# A nanobody against a Bdellovibrionales phosphopantetheinyl transferase domain: single mutations at the interface

The most distinctive residue of this site is a tryptophan, the only one among the target residues the binder meets, set in a patch of phenylalanines with charged residues close by. The target is a 4'-phosphopantetheinyl transferase domain-containing protein from unclassified Bdellovibrionales; enzymes of this family typically attach a phosphopantetheine arm to carrier proteins. Everything reported here, structures and outcomes alike, is a plausible prediction from a structural model and has not been verified by experiment.

Target sequence: MIYKIFSGNAPIPTDILKQFTSSVRAQSYYYSRMALLECLQSMDQPGELTDLNIINHHHLEKFPNFLVSLSHTQNVGAGVIAATKECQSIGMDIEFCTRLIDPKTSKFFKTLHDQEHGGDNLLWLWVKKEASFKALSSTILNKTLVLTDIWIRGDEFGLIKNPQTLGKIILNEENVLGQKLLVAIALLF

Starting nanobody (VHH) sequence: QVQLVESGGGLVQAGGSLRLACIASGRTLDIEMTAWFRQAPGKEREFVAAIKIEYGGAYYGESVKGRFTISRDNAKNTVYLQMNRLKPEDTAVYFCAASESDDALSLKPESFQFWGQGTQVTVSS

Predicted complex (target, then binder):
């Protein structure tokens, strides 16, 4: 498993800029895909942005044994690649540690089945839920999956309907643009 | 730039079903999230459901969870709301809304930049 973070003030190619009316959207699209391209480059698989067609948010079309996930936030893009022999699916979510979550929104992701460490940090729970959802959604036939159907306990996740552990979460911190960035990666086994 | 048009509203008996559609046009790549809100006469707009366009992550209001399903067809730039087991309390004008950012996960009307005209749903007892 390899992940990369892409950030800074890199110029966005004009052919990408013209696809969007929002420069923020163009940047998030470009940066997340540049991070994924850097993953490929570090695997000795050099390529172009046009090689990054993703099938069902699960794997690369050109490299069907490469599981992928993308995420972005405020001037930062991220991508992760894992081999299909390592897990069934992968999900990624990133967020700056300074991100404020309105407590009223916790009902959309937090349940009685979740186990928080360190008290009231809703951001960590939310990032883990988002990563876990991405890992599950590409492989689950249930079309009504929502964040409150997922339980988080430490670095493990599963579905409330079947309380078996389905996967593992890796949570890292990165220093990006002078701030701490949370990186959650969910592996579905 | 982004335009949203709702369809599928109407009159239905309690226990029945309706399927709403929200068709987006224009610069649809700008949309990260689409949501349904509803407003009954004399009441505030209420969050119903939302979906992240790229990954399909869905969010539901407590009063509709388990009865309503939000889905997307990105090839048609369309988001659907399947409403099952309808109740008279579901009677409202249903609005489609879209946001340029998933950072607006407050699920409040203020977080959405684009709005449709609304479609009436009436559930008779």

Residues are numbered sequentially along each chain, not by an antibody scheme. The tryptophan is W126, with F108 and F133 as its aromatic neighbours and E130 as a nearby acid. A second region, from K18 to R33, is polar and rich in positive charge, and R99 adds a further basic residue. The starting nanobody meets the first region mainly with CDR2 and CDR3 and the second mainly with CDR1. It serves as the first baseline; a mutant replaces it only where the text says so.

## K52Y

K52 lies in CDR2, where its positive charge forms a salt bridge with the target's E130. The mutation puts a tyrosine there. The mutant is predicted to bind worse than the baseline, which is retained. Y52 makes only slight contact with the target's W126 and E130, and the binder's D30 loses its side-chain H-bond to the backbone of S22. A probable reason is bulk: the large ring takes up space without finding a surface to pack against.

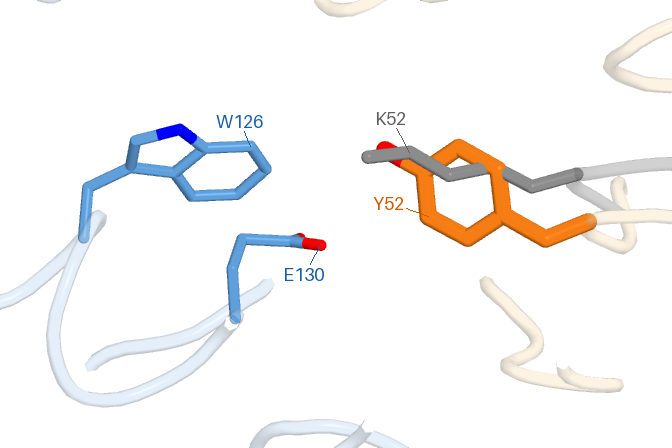
Close-up of K52Y, with the old side chain in gray, the new one in orange and the target's W126 and E130 in blue. Each close-up shows one of several predicted models, with close polar atoms joined by dashes; the discussion ignores those that don't recur across predictions.

## L29R

L29, in CDR1, rests against the target's Q19 and F20, and its backbone H-bonds to R25. The mutation replaces this greasy side chain with a long, charged one. Computed binding is essentially unchanged, and the baseline stays in place. R29 still lies against Q19 and F20 and adds an H-bond to Q19, while the backbone bond to R25 is gone. The arginine presumably compensates by keeping the old contact surface and gaining a polar partner.

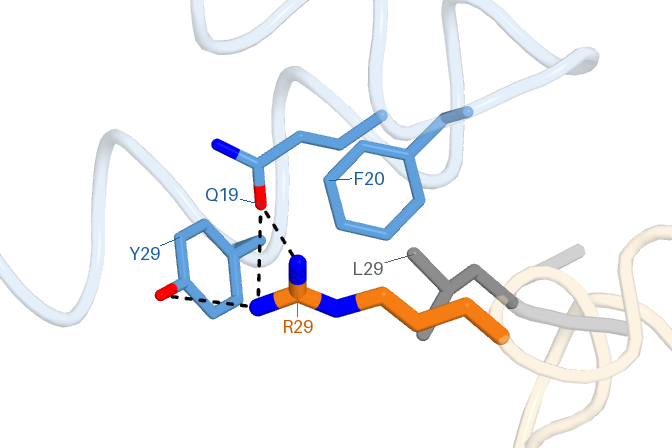
Close-up of L29R, with the target's Q19, F20 and Y29.

## L107M

L107 sits in CDR3 and packs against the target's F108. The mutation to methionine exchanges one hydrophobic side chain for another of similar size. No clear difference from the baseline is predicted, and the mutation is not carried forward. M107 keeps the contact with F108, which fits the similar character of the two side chains.

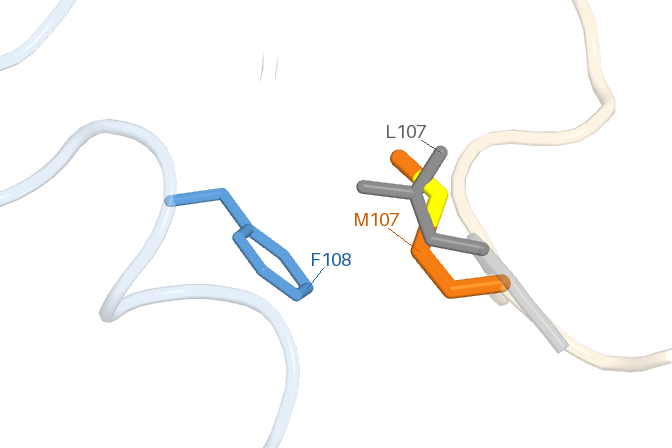
Close-up of L107M, with the target's F108.

## Y59I

Y59, in CDR2, H-bonds to the target's E130 and packs against L147. Isoleucine removes both the ring and the hydroxyl. The mutant is predicted to bind about as well as the baseline, which is kept. I59 now packs against F108. Elsewhere, the binder's L105 gains contact with T105, while F47 loses F108, E54 loses its salt bridge with R33, and K65 loses its H-bond to T148. The new hydrophobic contact may offset what is lost.

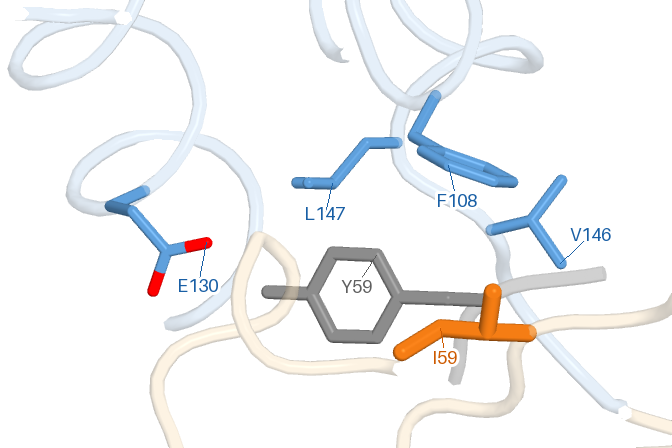
Close-up of Y59I, with the target's F108, E130, V146 and L147.

## A58V

A58, also in CDR2, makes only light contact with the target's F133, L145 and V146. Valine enlarges the side chain while keeping it hydrophobic. The predicted effect is neutral, and the baseline carries on unaltered. V58 packs more fully against V146, but this one added contact is apparently too small to shift the outcome.

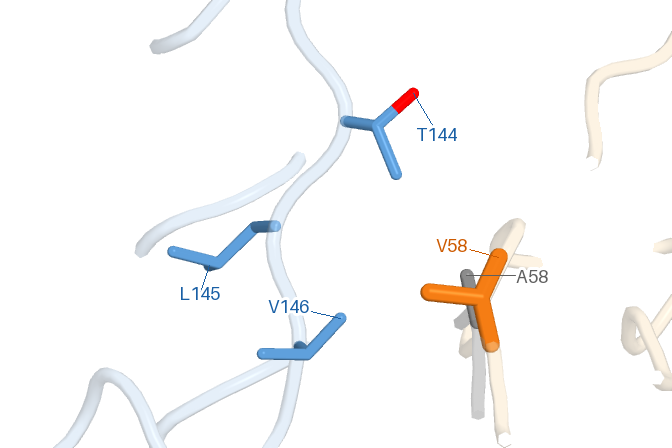
Close-up of A58V, with the target's T144, L145 and V146.

## L29P

This mutation returns to L29, whose side chain covers Q19 and F20 and whose backbone H-bonds to R25, and installs a proline. The mutant shows a predicted loss against the baseline, which is retained. P29 keeps the backbone H-bond to R25 but no longer packs against Q19 or F20, and E54 loses its salt bridge with R33. Together with L29R, which keeps the side-chain contacts and gives up the backbone bond, this suggests that the contact with Q19 and F20 matters more here.

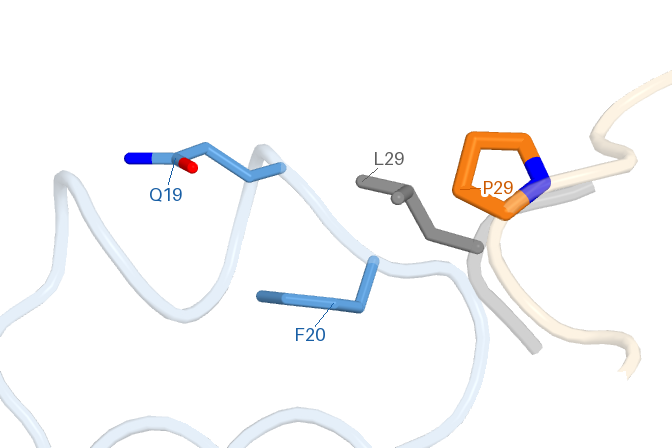
Close-up of L29P, with the target's Q19 and F20.

## G56R

G56 is a CDR2 residue that grazes the target's F133. The mutation gives this bare position a long, positively charged side chain. It is predicted to destabilize the complex relative to the baseline, and it is dropped. R56 comes near H57, S137, S138, I140 and L141 but settles firmly on none of them. Among the wider changes, D30 gains contact with F20 and the backbone of A58 bonds to that of L145, while L29 loses its backbone H-bond to R25 and D30 its bond to the backbone of S22. The likely cost is a bulky charge without a firm partner.

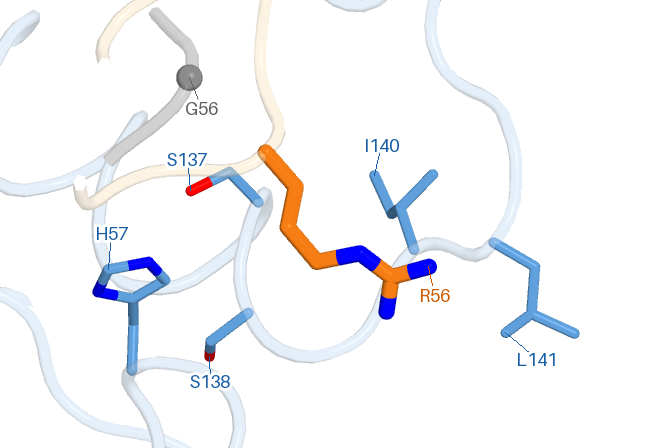
Close-up of G56R, with the target's H57, S137, S138, I140 and L141.

## Y55Q

Y55, in CDR2, lies against the target's H57 and K134. Glutamine gives up the aromatic ring for a polar amide. Predicted binding does not move appreciably, so the baseline remains. Q55 still touches H57 and K134, and its side chain H-bonds to S69 and to the backbone of H57 and L70. Elsewhere, E54 gains a salt bridge with R25, and the binder's T69 gains contact with the target's T144. The new polar bonds perhaps make up for the missing ring.

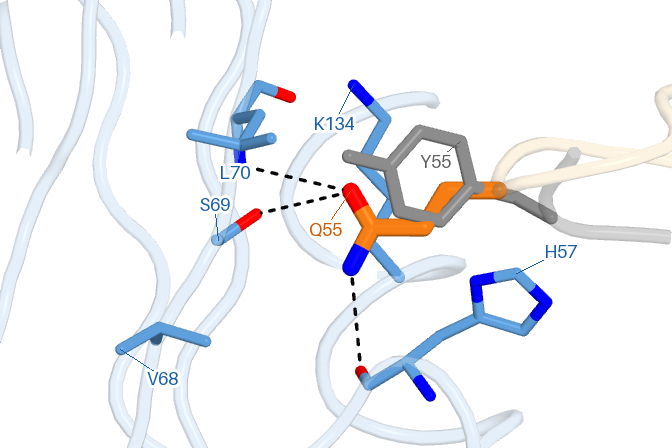
Close-up of Y55Q, with the target's H57, V68, S69, L70 and K134.

## D30H

D30 is a CDR1 acid. Its side chain H-bonds to T21 and to the backbone of T21 and S22, and it also packs against T21. The mutation substitutes histidine. A large predicted loss follows, and the baseline is kept. The model does not settle on a reliable placement for this mutant, so its new contacts cannot be read. Loss of the acid's negative charge, in a region rich in basic residues, is a reasonable explanation.

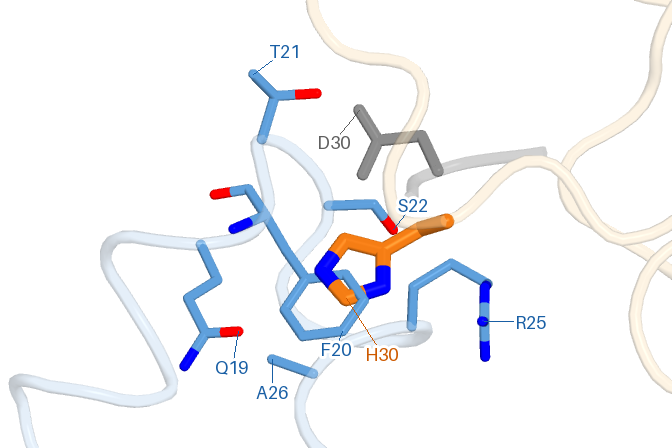
Close-up of D30H, the mutant laid onto the earlier design's pose, with the target's Q19, F20, T21, S22, R25 and A26.

## D103N

D103, in CDR3, forms a salt bridge with the target's R99. Asparagine is nearly the same size but carries no charge. The mutation is predicted to diminish binding severely, and the baseline is unchanged. Again the modelled complex is too uncertain for new contacts to be described. Since size hardly differs, the missing negative charge opposite R99 is the probable cause.

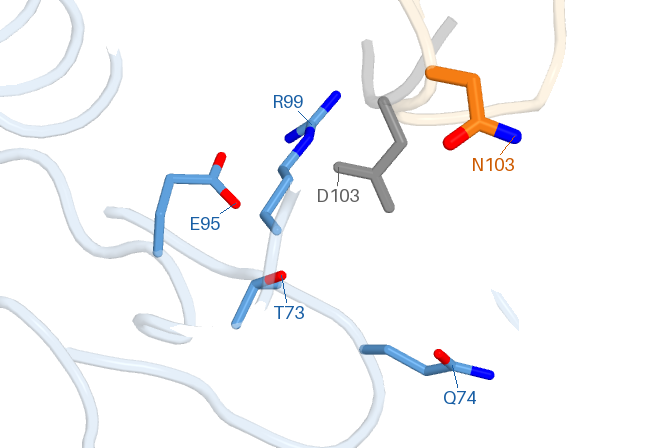
Close-up of D103N, with the target's T73, Q74, E95 and R99.

## K52G

Here K52, the partner of the target's E130, becomes glycine, which removes the side chain altogether. Computed binding stays level with the baseline, which is not replaced. G52 has no lasting contact with the target. Around it, Y55 gains contact with F133 and Y59 with F108, while E54 loses its salt bridge with R33. Because K52Y also lacks the bond to E130 yet fares worse, the added ring seems more harmful than the missing salt bridge.

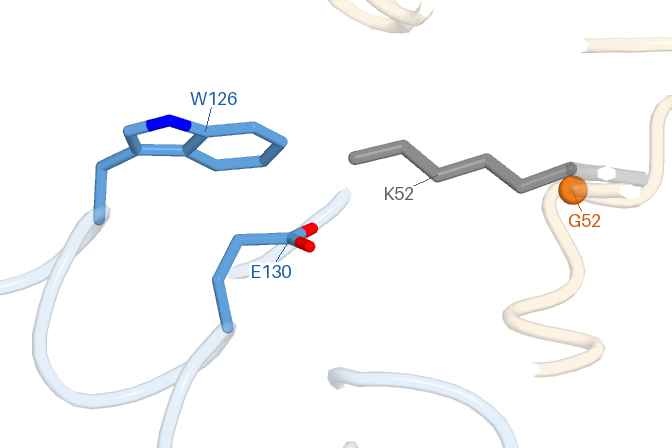
Close-up of K52G, with the target's W126 and E130.

## E54Y

E54, in CDR2, forms a salt bridge with the target's R33, packs against H57, and H-bonds to H57 through its backbone. The mutation replaces the acid with a large aromatic residue. The mutant is predicted to bind far worse than the baseline, which stands. No trustworthy arrangement emerges, so the new contacts remain unknown. Losing the negative charge and adding bulk are both plausible causes, and this mutant cannot separate them.

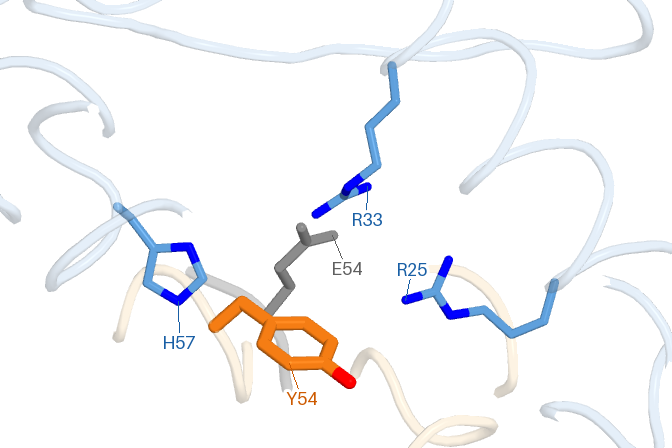
Close-up of E54Y, with the target's R25, R33 and H57.

## E100D

E100 is a CDR3 acid that only brushes the target's S22 and R25. Aspartate keeps the charge on a shorter side chain. The mutation is predicted to stabilize the complex, a plain gain, and E100D becomes the new baseline. D100 H-bonds to S22 and packs against it. The shorter acid probably suits this small polar residue better.

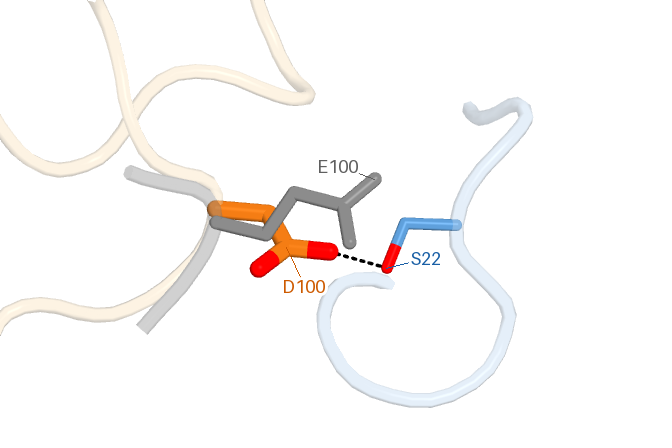
Close-up of E100D, with the target's S22.

## E32K

E32, in CDR1, forms a salt bridge with the target's R25, packs against it, and H-bonds to H72. Lysine reverses the charge. Against the baseline carrying D100, computed binding goes down, and the mutation is discarded. K32 sits close to R25, with like charges facing each other, though it packs there and H-bonds to S28. R27 also gains a side-chain H-bond to the backbone of Q19. Repulsion from R25 is the likeliest reason that these new contacts do not compensate.

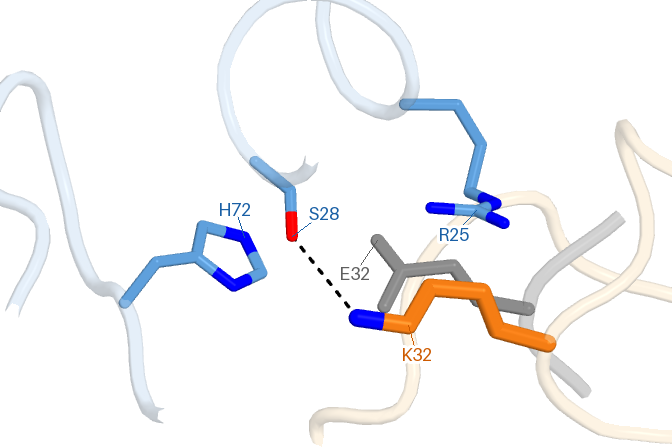
Close-up of E32K, with the target's R25, S28 and H72.

## S106E

S106 lies in CDR3 but has no lasting contact with the target. The mutation introduces a longer, negatively charged side chain. The outcome is predicted to be level with the baseline, which is retained. E106 also finds no lasting contact, which is consistent with a position that has little direct part in the interface.

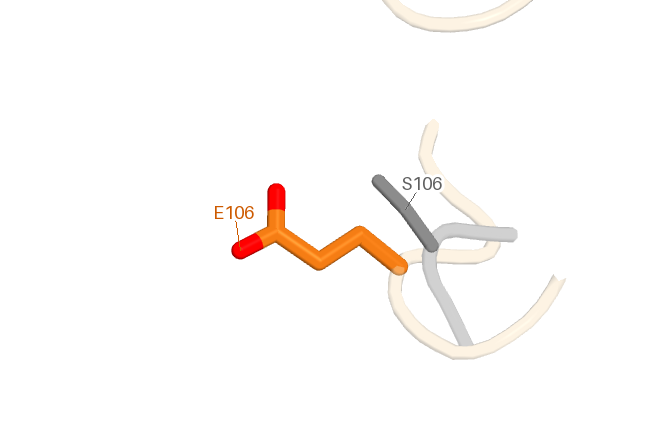
Close-up of S106E, where no target residue is close enough to be drawn.

## G57T

G57, in CDR2, makes slight contact with the target's F133. Threonine adds a small side chain with a methyl group and a hydroxyl. The mutation is predicted to boost binding, and the baseline now carries both D100 and T57. T57 packs against F133 and L147. Elsewhere, D30 gains contact with S22, Y59 with W126, and L105 with R99, while L105 loses F109. The added side chain likely helps by covering hydrophobic surface that glycine leaves open.

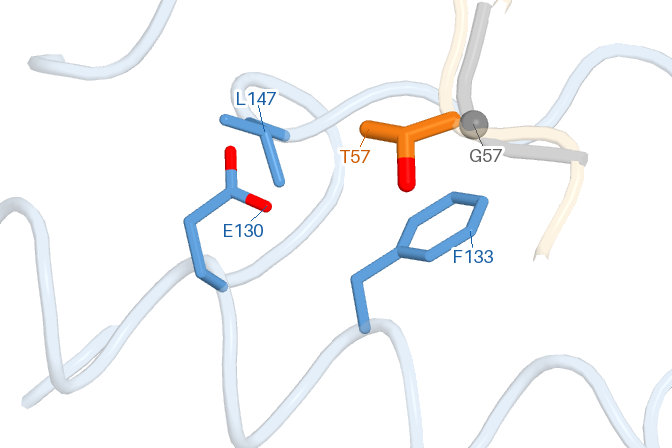
Close-up of G57T, with the target's E130, F133 and L147.

## A58P

A58 makes only light contact with the target's V146 in the current baseline. This mutation places a proline at the position. A further gain is predicted, and A58P is carried forward. P58 packs against both F133 and V146. The broader hydrophobic contact may explain the gain, since V58, tested in the starting background, packs against V146 alone and changes nothing; the difference in background leaves some doubt.

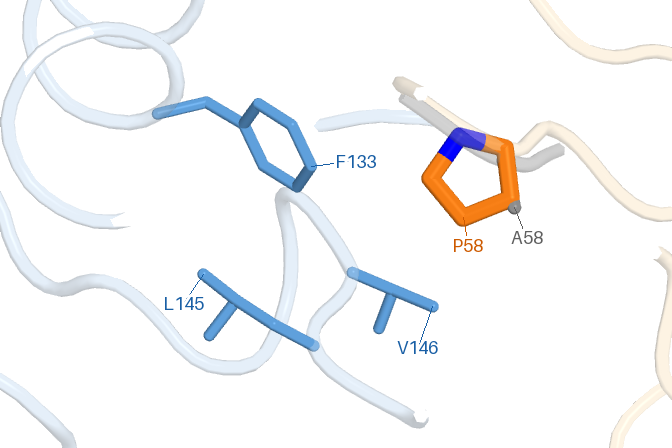
Close-up of A58P, with the target's F133, L145 and V146.

## The final design

The best design combines E100D, G57T and A58P. Its predicted gain over the starting nanobody is large, and its modelled interface is confident.

Final sequence: QVQLVESGGGLVQAGGSLRLACIASGRTLDIEMTAWFRQAPGKEREFVAAIKIEYGTPYYGESVKGRFTISRDNAKNTVYLQMNRLKPEDTAVYFCAASDSDDALSLKPESFQFWGQGTQVTVSS

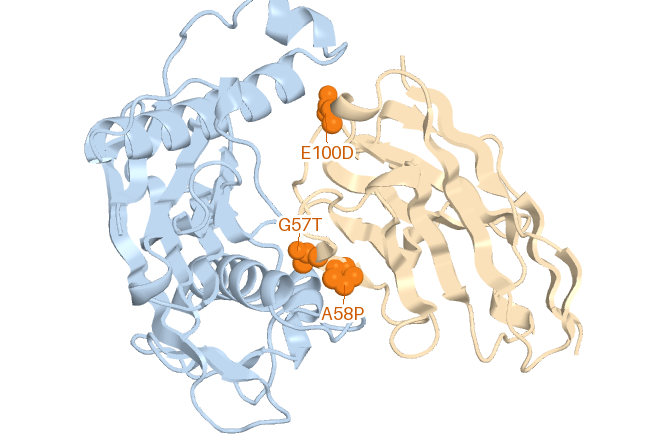
The whole final complex, with the target in pale blue, the binder in pale orange, and the side chains that differ from the start as orange spheres.

## What this target wants from a binder

The predictions favor acids against the target's basic and polar region. Position 103 should carry a negative charge opposite R99, as even the neutral look-alike asparagine is predicted to be very costly. Positions 30 and 54 are best left as aspartate and glutamate, although only one replacement has been tried at each. Position 32 favors glutamate over lysine near R25, and position 100 favors aspartate, which reaches S22.

Around F133, V146 and L147, the predictions favor compact side chains that cover hydrophobic surface: threonine at 57 and proline at 58. Each is a gain over its own baseline, but proline is tested only with D100 and T57 already present. Glycine is the better choice at 56, where arginine is predicted to hurt.

Other positions are more forgiving. Position 29 needs a side chain that covers Q19 and F20, which leucine and arginine do and proline does not. Position 52 accepts lysine or glycine but not tyrosine. Tyrosine and glutamine are equivalent at 55, as are tyrosine and isoleucine at 59 and leucine and methionine at 107, while 106 tolerates glutamate without touching the target. What to avoid, then, is removing or reversing the acids that face the basic residues, and adding bulk that finds no partner.